User: The target is a ubiquitin-like domain-containing protein from unclassified viruses.

Target sequence: MQLFTRGLYKCTLDVTSDTTVIELFDMIMTKMSWVCREDVYIIHNGRVLDITSDMTISEAKIKQLATLDICGRLRGNCPKCNDVSNSITKNND

Starting minibinder sequence: PLSMEEAFNIAKNIVSKETGEPIISEEAMKYPYEYDYDGEYTEYHHYFDTKNYIGWAIYDVRKDILRVKVVRKQ

Modelled complex:
Amino acid sequence: MQLFTRGLYKCTLDVTSDTTVIELFDMIMTKMSWVCREDVYIIHNGRVLDITSDMTISEAKIKQLATLDICGRLRGNCPKCNDVSNSITKNND
Amino acid sequence: PLSMEEAFNIAKNIVSKETGEPIISEEAMKYPYEYDYDGEYTEYHHYFDTKNYIGWAIYDVRKDILRVKVVRKQ
């Protein structure tokens, strides 16, 4: 079955209904290995997918041609990141 | 507090400046604070691509804080 992503990374995924949410997350992180795993989460149908669960794609009610939102967290202190990061507090400018 | 459009324009300018590259694509999404699906939409997410970078920005409407991150692709 085919899934699509948007957000941090846009791609197409080939999975089975027996694929676990953990396995799905691992597939995504392999494609975007330059982003820290701790900074990424997935939203489907308005809900965050539980990556600590052994739930399958079928059990999570993720259907053929579904789109997954690949979202980034902004943790102010990530010692493992070798990226350029910026945190701007908006003042009255 | 910023509108979604205002937060987008500020974030876009920051990503362009930090990367030194033009934005190739962008997406904007709204989410409830802390993913309370019965709650008010109070986080504005903007995702940006450049040739060599991924950028994203999160505006926390309640705190009036815009945070931006860019990561070099490999």

All structures and shifts in binding here are computed predictions, untested by experiment.

How does the first candidate fare, with binder changes E26Y and K73I?

Expert: E26 has no lasting target contact, and K73, in a loop, rests against target W34. The candidate ranks higher and becomes the working design. Y26 stays off the target, while I73 still meets W34. Isoleucine may suit that aromatic ring better than charged lysine, though either change could be responsible.

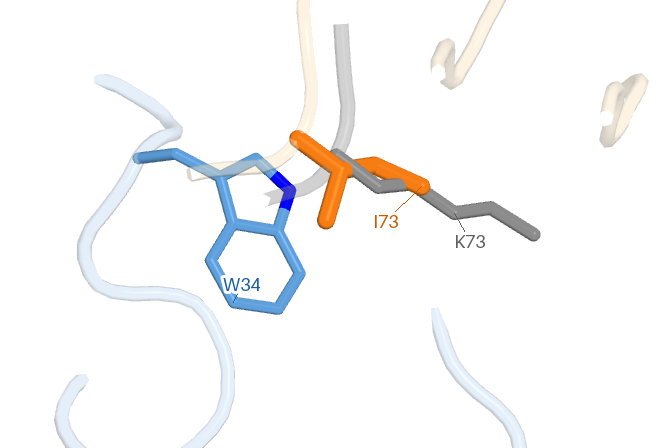
K73I beside target W34, with the old side chain gray, the new one orange and the target blue. Here and below, any dashes link polar atoms that lie close in one sampled model; the discussion ignores those that don't recur across predictions.

User: What about E18S and I65F?

Expert: Helix residue E18 lies against target V84, and strand residue I65 grazes target I88. Predicted affinity is about the same, so the working design stands. F65 sits more fully on I88, while S18 nearly loses V84, so the effects may cancel.

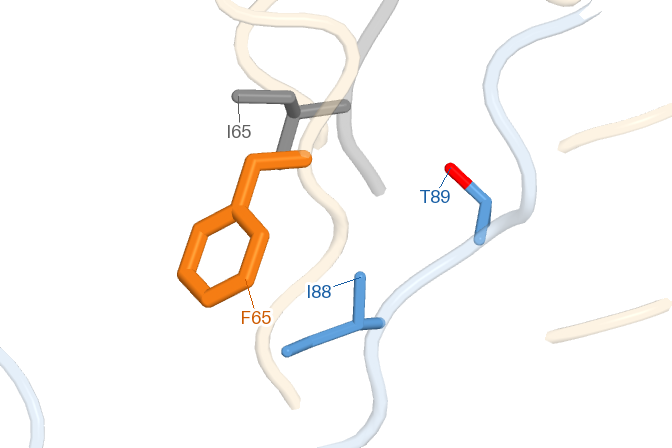
I65F with target I88 and T89.

User: And I10V with R72Y?

Expert: I10, in the helix, makes no steady contact, and strand residue R72 only brushes target W34 and N82. The ranking hardly moves, and neither change is kept. V10 remains clear of the target and Y72 just reaches W34, suggesting that the new ring finds little to grip.

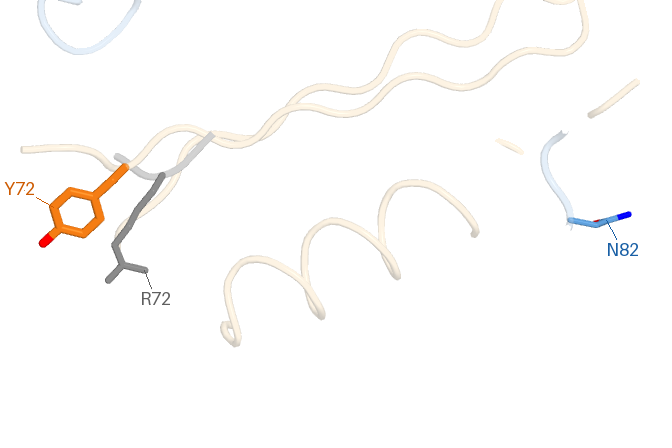
R72Y with target N82.

User: What do E27D and I54V do?

Expert: In the first strand, E27 touches target R6 and hydrogen-bonds to the backbone of target G7. In the third, I54 meets target W34. Predicted affinity is higher, and both changes join the working design. D27 retains those interactions, settles against G7 and forms a salt bridge with target K10, while V54 keeps W34. The shorter acid plausibly positions its charge better, but its effect is not isolated.

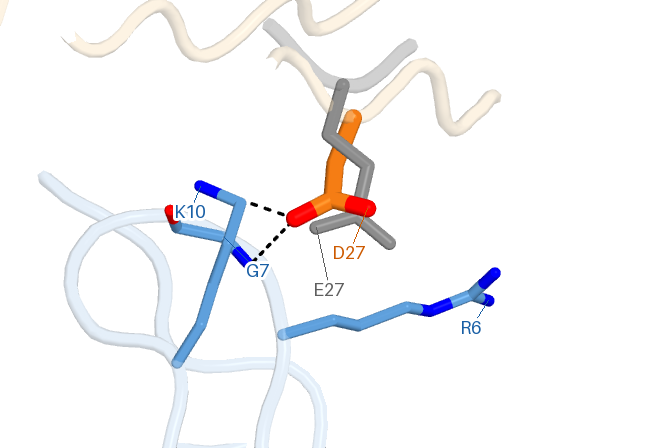
E27D with target R6, G7 and K10.

User: How about E18L and S25N?

Expert: E18 contacts target V84 and hydrogen-bonds to target N86, while strand residue S25 skims target K10. This candidate ranks far lower and is dropped. N25 leans on K10, but L18 only grazes target V84 and S85. Binder L66 and V68 also lose their backbone hydrogen bonds to target I88 and N86. Leucine cannot replace glutamate's hydrogen bond, which may loosen this strand pairing.

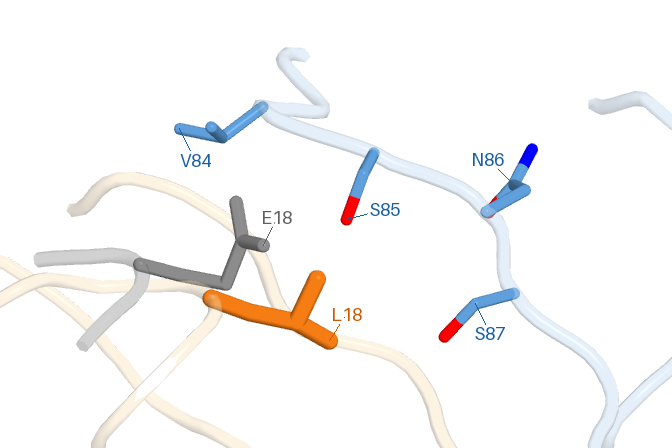
E18L with target V84, S85, N86 and S87.

User: What if S25N comes with G55A?

Expert: S25 is at the edge of target K10, and G55, in the third strand, has no stable target contact. The pair ranks lower and is left out. Contacts at both positions stay similar, but binder I14, E18 and D27 lose interactions with target I88, N86 and R6, respectively. The added methyl group might disturb the binder's own packing.

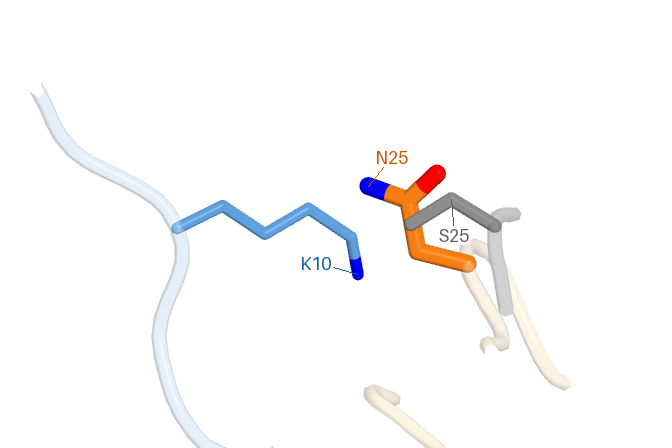
S25N with target K10.

User: What happens with E43L and D49Y?

Expert: Both sit in the second strand, where E43 brushes target Y41 and D49 forms a salt bridge with target K10. Predicted affinity is much lower, so neither stays. L43 is out of contact, and Y49 trades the salt bridge for a hydrogen bond to the backbone of target G7. Losing the charge pair is a likely cost.

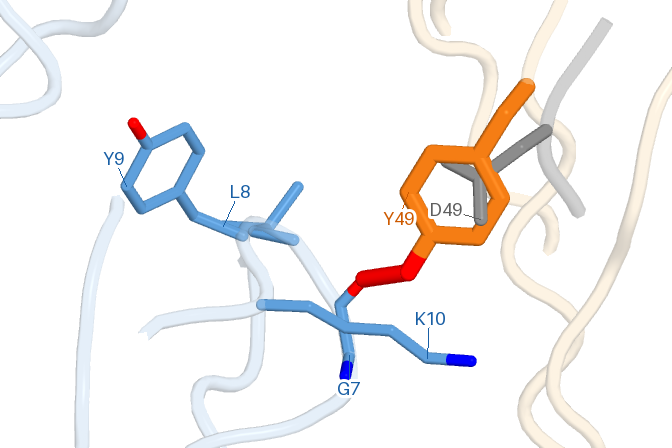
D49Y with target G7, L8, Y9 and K10.

User: And M29I with Y35M?

Expert: Strand residue M29 lies across target R6 and D69, while loop residue Y35 has no persistent contact in the working design. The candidate ranks lower and is set aside. I29 keeps the same partners, and M35 lightly touches target R47 and V48. Elsewhere, binder H45 loses target C71, and binder L66 its backbone bond to target I88. Branched isoleucine may fit less easily than flexible methionine.

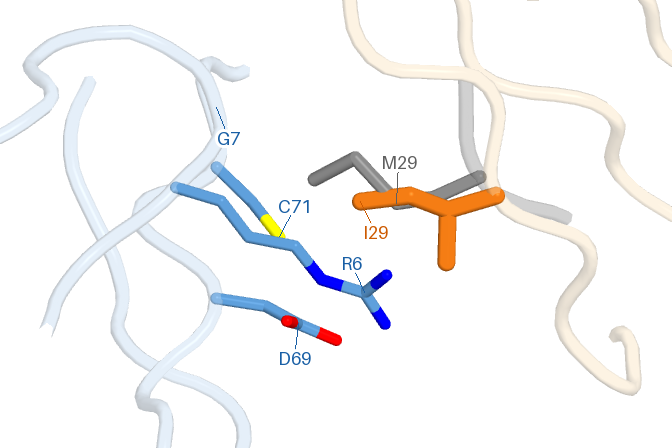
M29I with target R6, G7, D69 and C71.

User: How do Y33D and D64N fare?

Expert: Loop residue Y33 has no regular target partner, and D64, in the fourth strand, just reaches target K90 and N92. They rank lower, leaving the working design unchanged. D33 stays off the target, N64 skims target N91 and N92, and binder E18 loses its hydrogen bond to target N86. The local contacts offer no clear explanation.

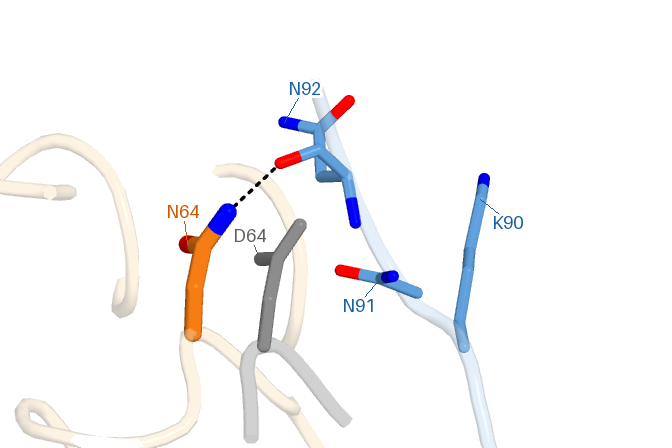
D64N with target K90, N91 and N92.

User: What about the reversals D27E and I73K?

Expert: D27 engages target R6, G7 and K10, and I73 rests on target W34. Predicted affinity is lower, so D27 and I73 remain. E27 still pairs with K10 and K73 still meets W34, but binder D49 loses its K10 salt bridge and binder V54 loses W34. The shorter residues may let their neighbors share these sites.

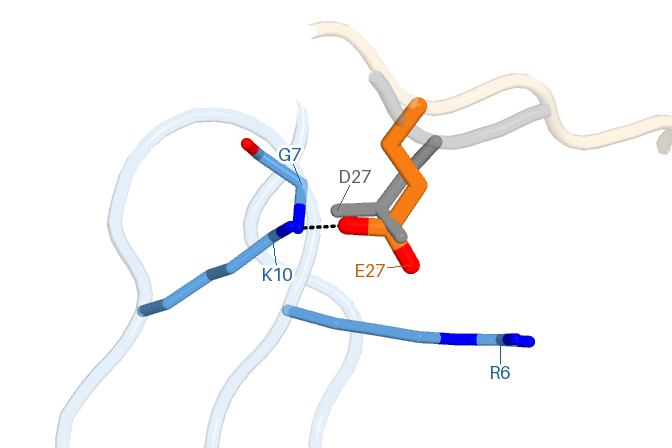
D27E with target R6, G7 and K10.

User: And E18L with V54I?

Expert: E18 touches target V84 and hydrogen-bonds to target N86, and V54 sits against target W34. This ranks lower and is not adopted. L18 keeps V84 without the hydrogen bond, I54 additionally reaches target L8, and binder I14 loses target I88. The missing bond may not be the whole reason, since the E18S candidate holds level. Perhaps this position prefers a polar side chain.

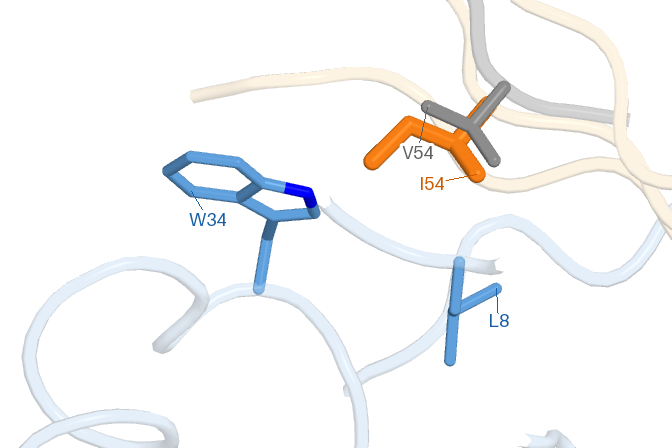
V54I with target L8 and W34.

User: What comes of Y47F and V71R?

Expert: Y47, in the second strand, nestles against target G7, L8 and C71 and hydrogen-bonds to the backbone of target G72. V71, in the fourth, contacts target W34. The candidate ranks far lower and is discarded. F47 keeps the packing but lacks the hydroxyl for that bond. R71 gains a hydrogen bond to the W34 backbone and a salt bridge with target D83. The lost hydroxyl, or a bulky charge beside W34, may outweigh those gains.

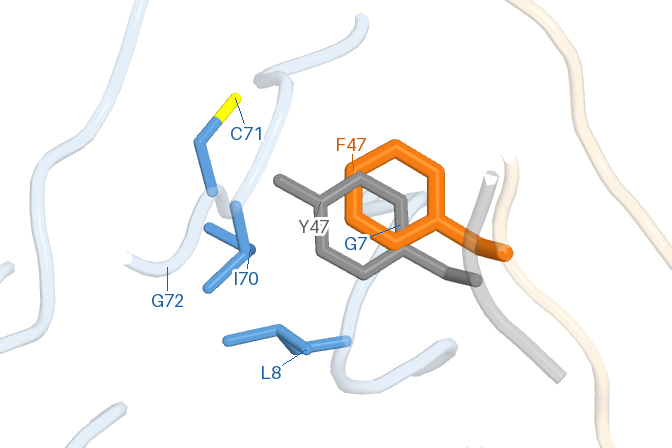
Y47F with target G7, L8, I70, C71 and G72.

User: How about R67V and K69H?

Expert: Both fourth-strand residues lie against target L74, and K69 also meets target C81 and S85. Predicted affinity is lower, and the pair is dropped. V67 keeps L74, but H69 makes only glancing contacts and binder W56 loses L74. Poorer coverage of that leucine may contribute.

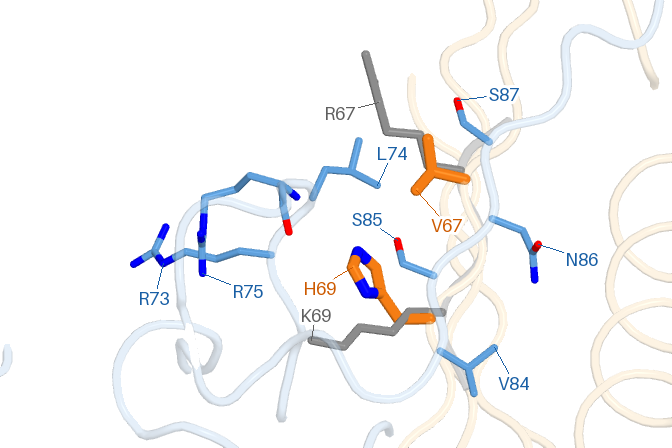
K69H and R67V with target R73 to R75 and V84 to S87.

User: And K69D with R72N?

Expert: K69 contacts target L74, C81 and S85, while R72 brushes target W34 and D83. The ranking is essentially unchanged, and the working design stays. D69 only skims target R75, N86 and S87, and N72 grazes W34. Lysine's packing thus seems dispensable, so its loss alone is unlikely to explain the previous result.

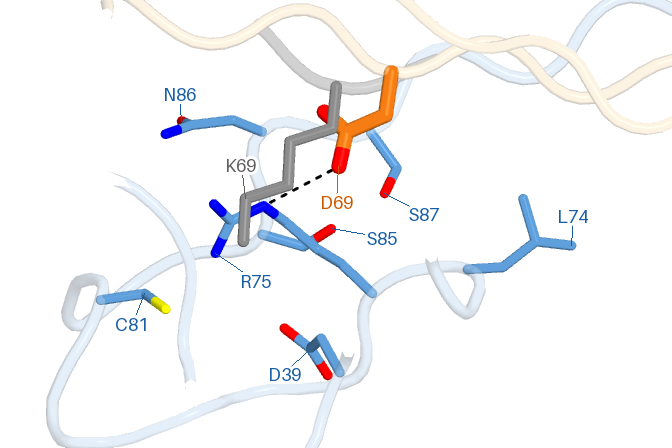
K69D with target D39, L74, R75, C81 and S85 to S87.

User: What about Y33D with T42G?

Expert: Neither Y33 nor second-strand T42 holds a steady target contact. This candidate ranks higher and becomes the working design. D33 and G42 also stay off the target, so contacts do not explain the gain. Because Y33D ranks lower alongside D64N, the accompanying change seems to matter, perhaps through the binder's own shape.

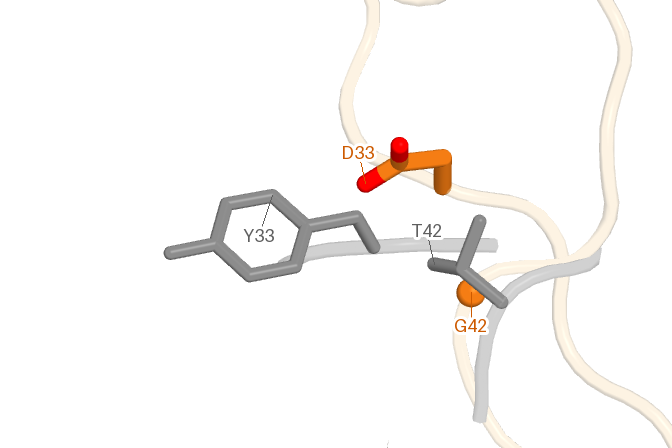
Y33D and T42G, with no target residue near enough to draw.

User: How do G55A and V61I do?

Expert: G55 and loop residue V61 both lack lasting target contacts. Predicted affinity is far lower, and neither change is kept. The new residues gain no partners, while binder V54 loses target W34 and binder W56 shifts its hydrogen bond from the backbone of target G72 to that of R73. Both G55A candidates rank lower, hinting that alanine displaces these neighbors.

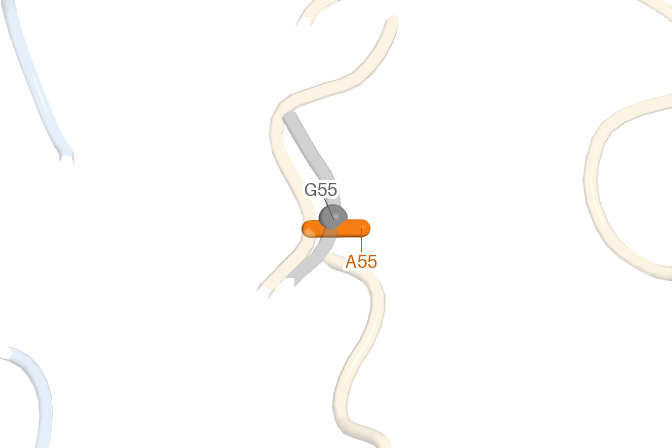
G55A, with no target residue near enough to draw.

User: Which design is best overall?

Expert: The working design with E26Y, E27D, Y33D, T42G, I54V and K73I ranks far higher than the start, and its interface is confidently predicted.

Final sequence: PLSMEEAFNIAKNIVSKETGEPIISYDAMKYPDEYDYDGEYGEYHHYFDTKNYVGWAIYDVRKDILRVKVVRIQ

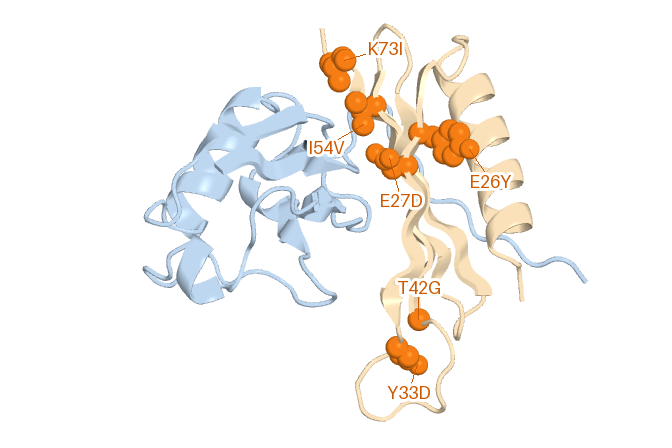
The final complex, with the target pale blue, the binder pale orange and side chains that differ from the start as orange spheres.

User: What does this target want from a binder?

Expert: The predictions favor a sheet that combines aromatic packing with well-placed polar groups. Binder Y47 and W56 cover target L8 and hydrogen-bond to the backbone of target G72, while binder M29 and Y31 lie over target R6, I43, D69 and C71. Short acids at binder positions 27 and 49 pair with target K10.

Compact hydrophobic side chains, binder V54, V71 and I73, are favored around target W34, and binder W56, I58 and R67 cover target L74. Farther along the target, I88 meets binder I14, and N86 hydrogen-bonds to binder E18 and the backbone of binder V68.

Since the changes come in pairs, lessons about single positions are inferences. In the binder, the predictions favor keeping glycine at 55, the hydroxyl at 47 and the charge at 49, and avoiding leucine at 18, asparagine at 25 and arginine at 71.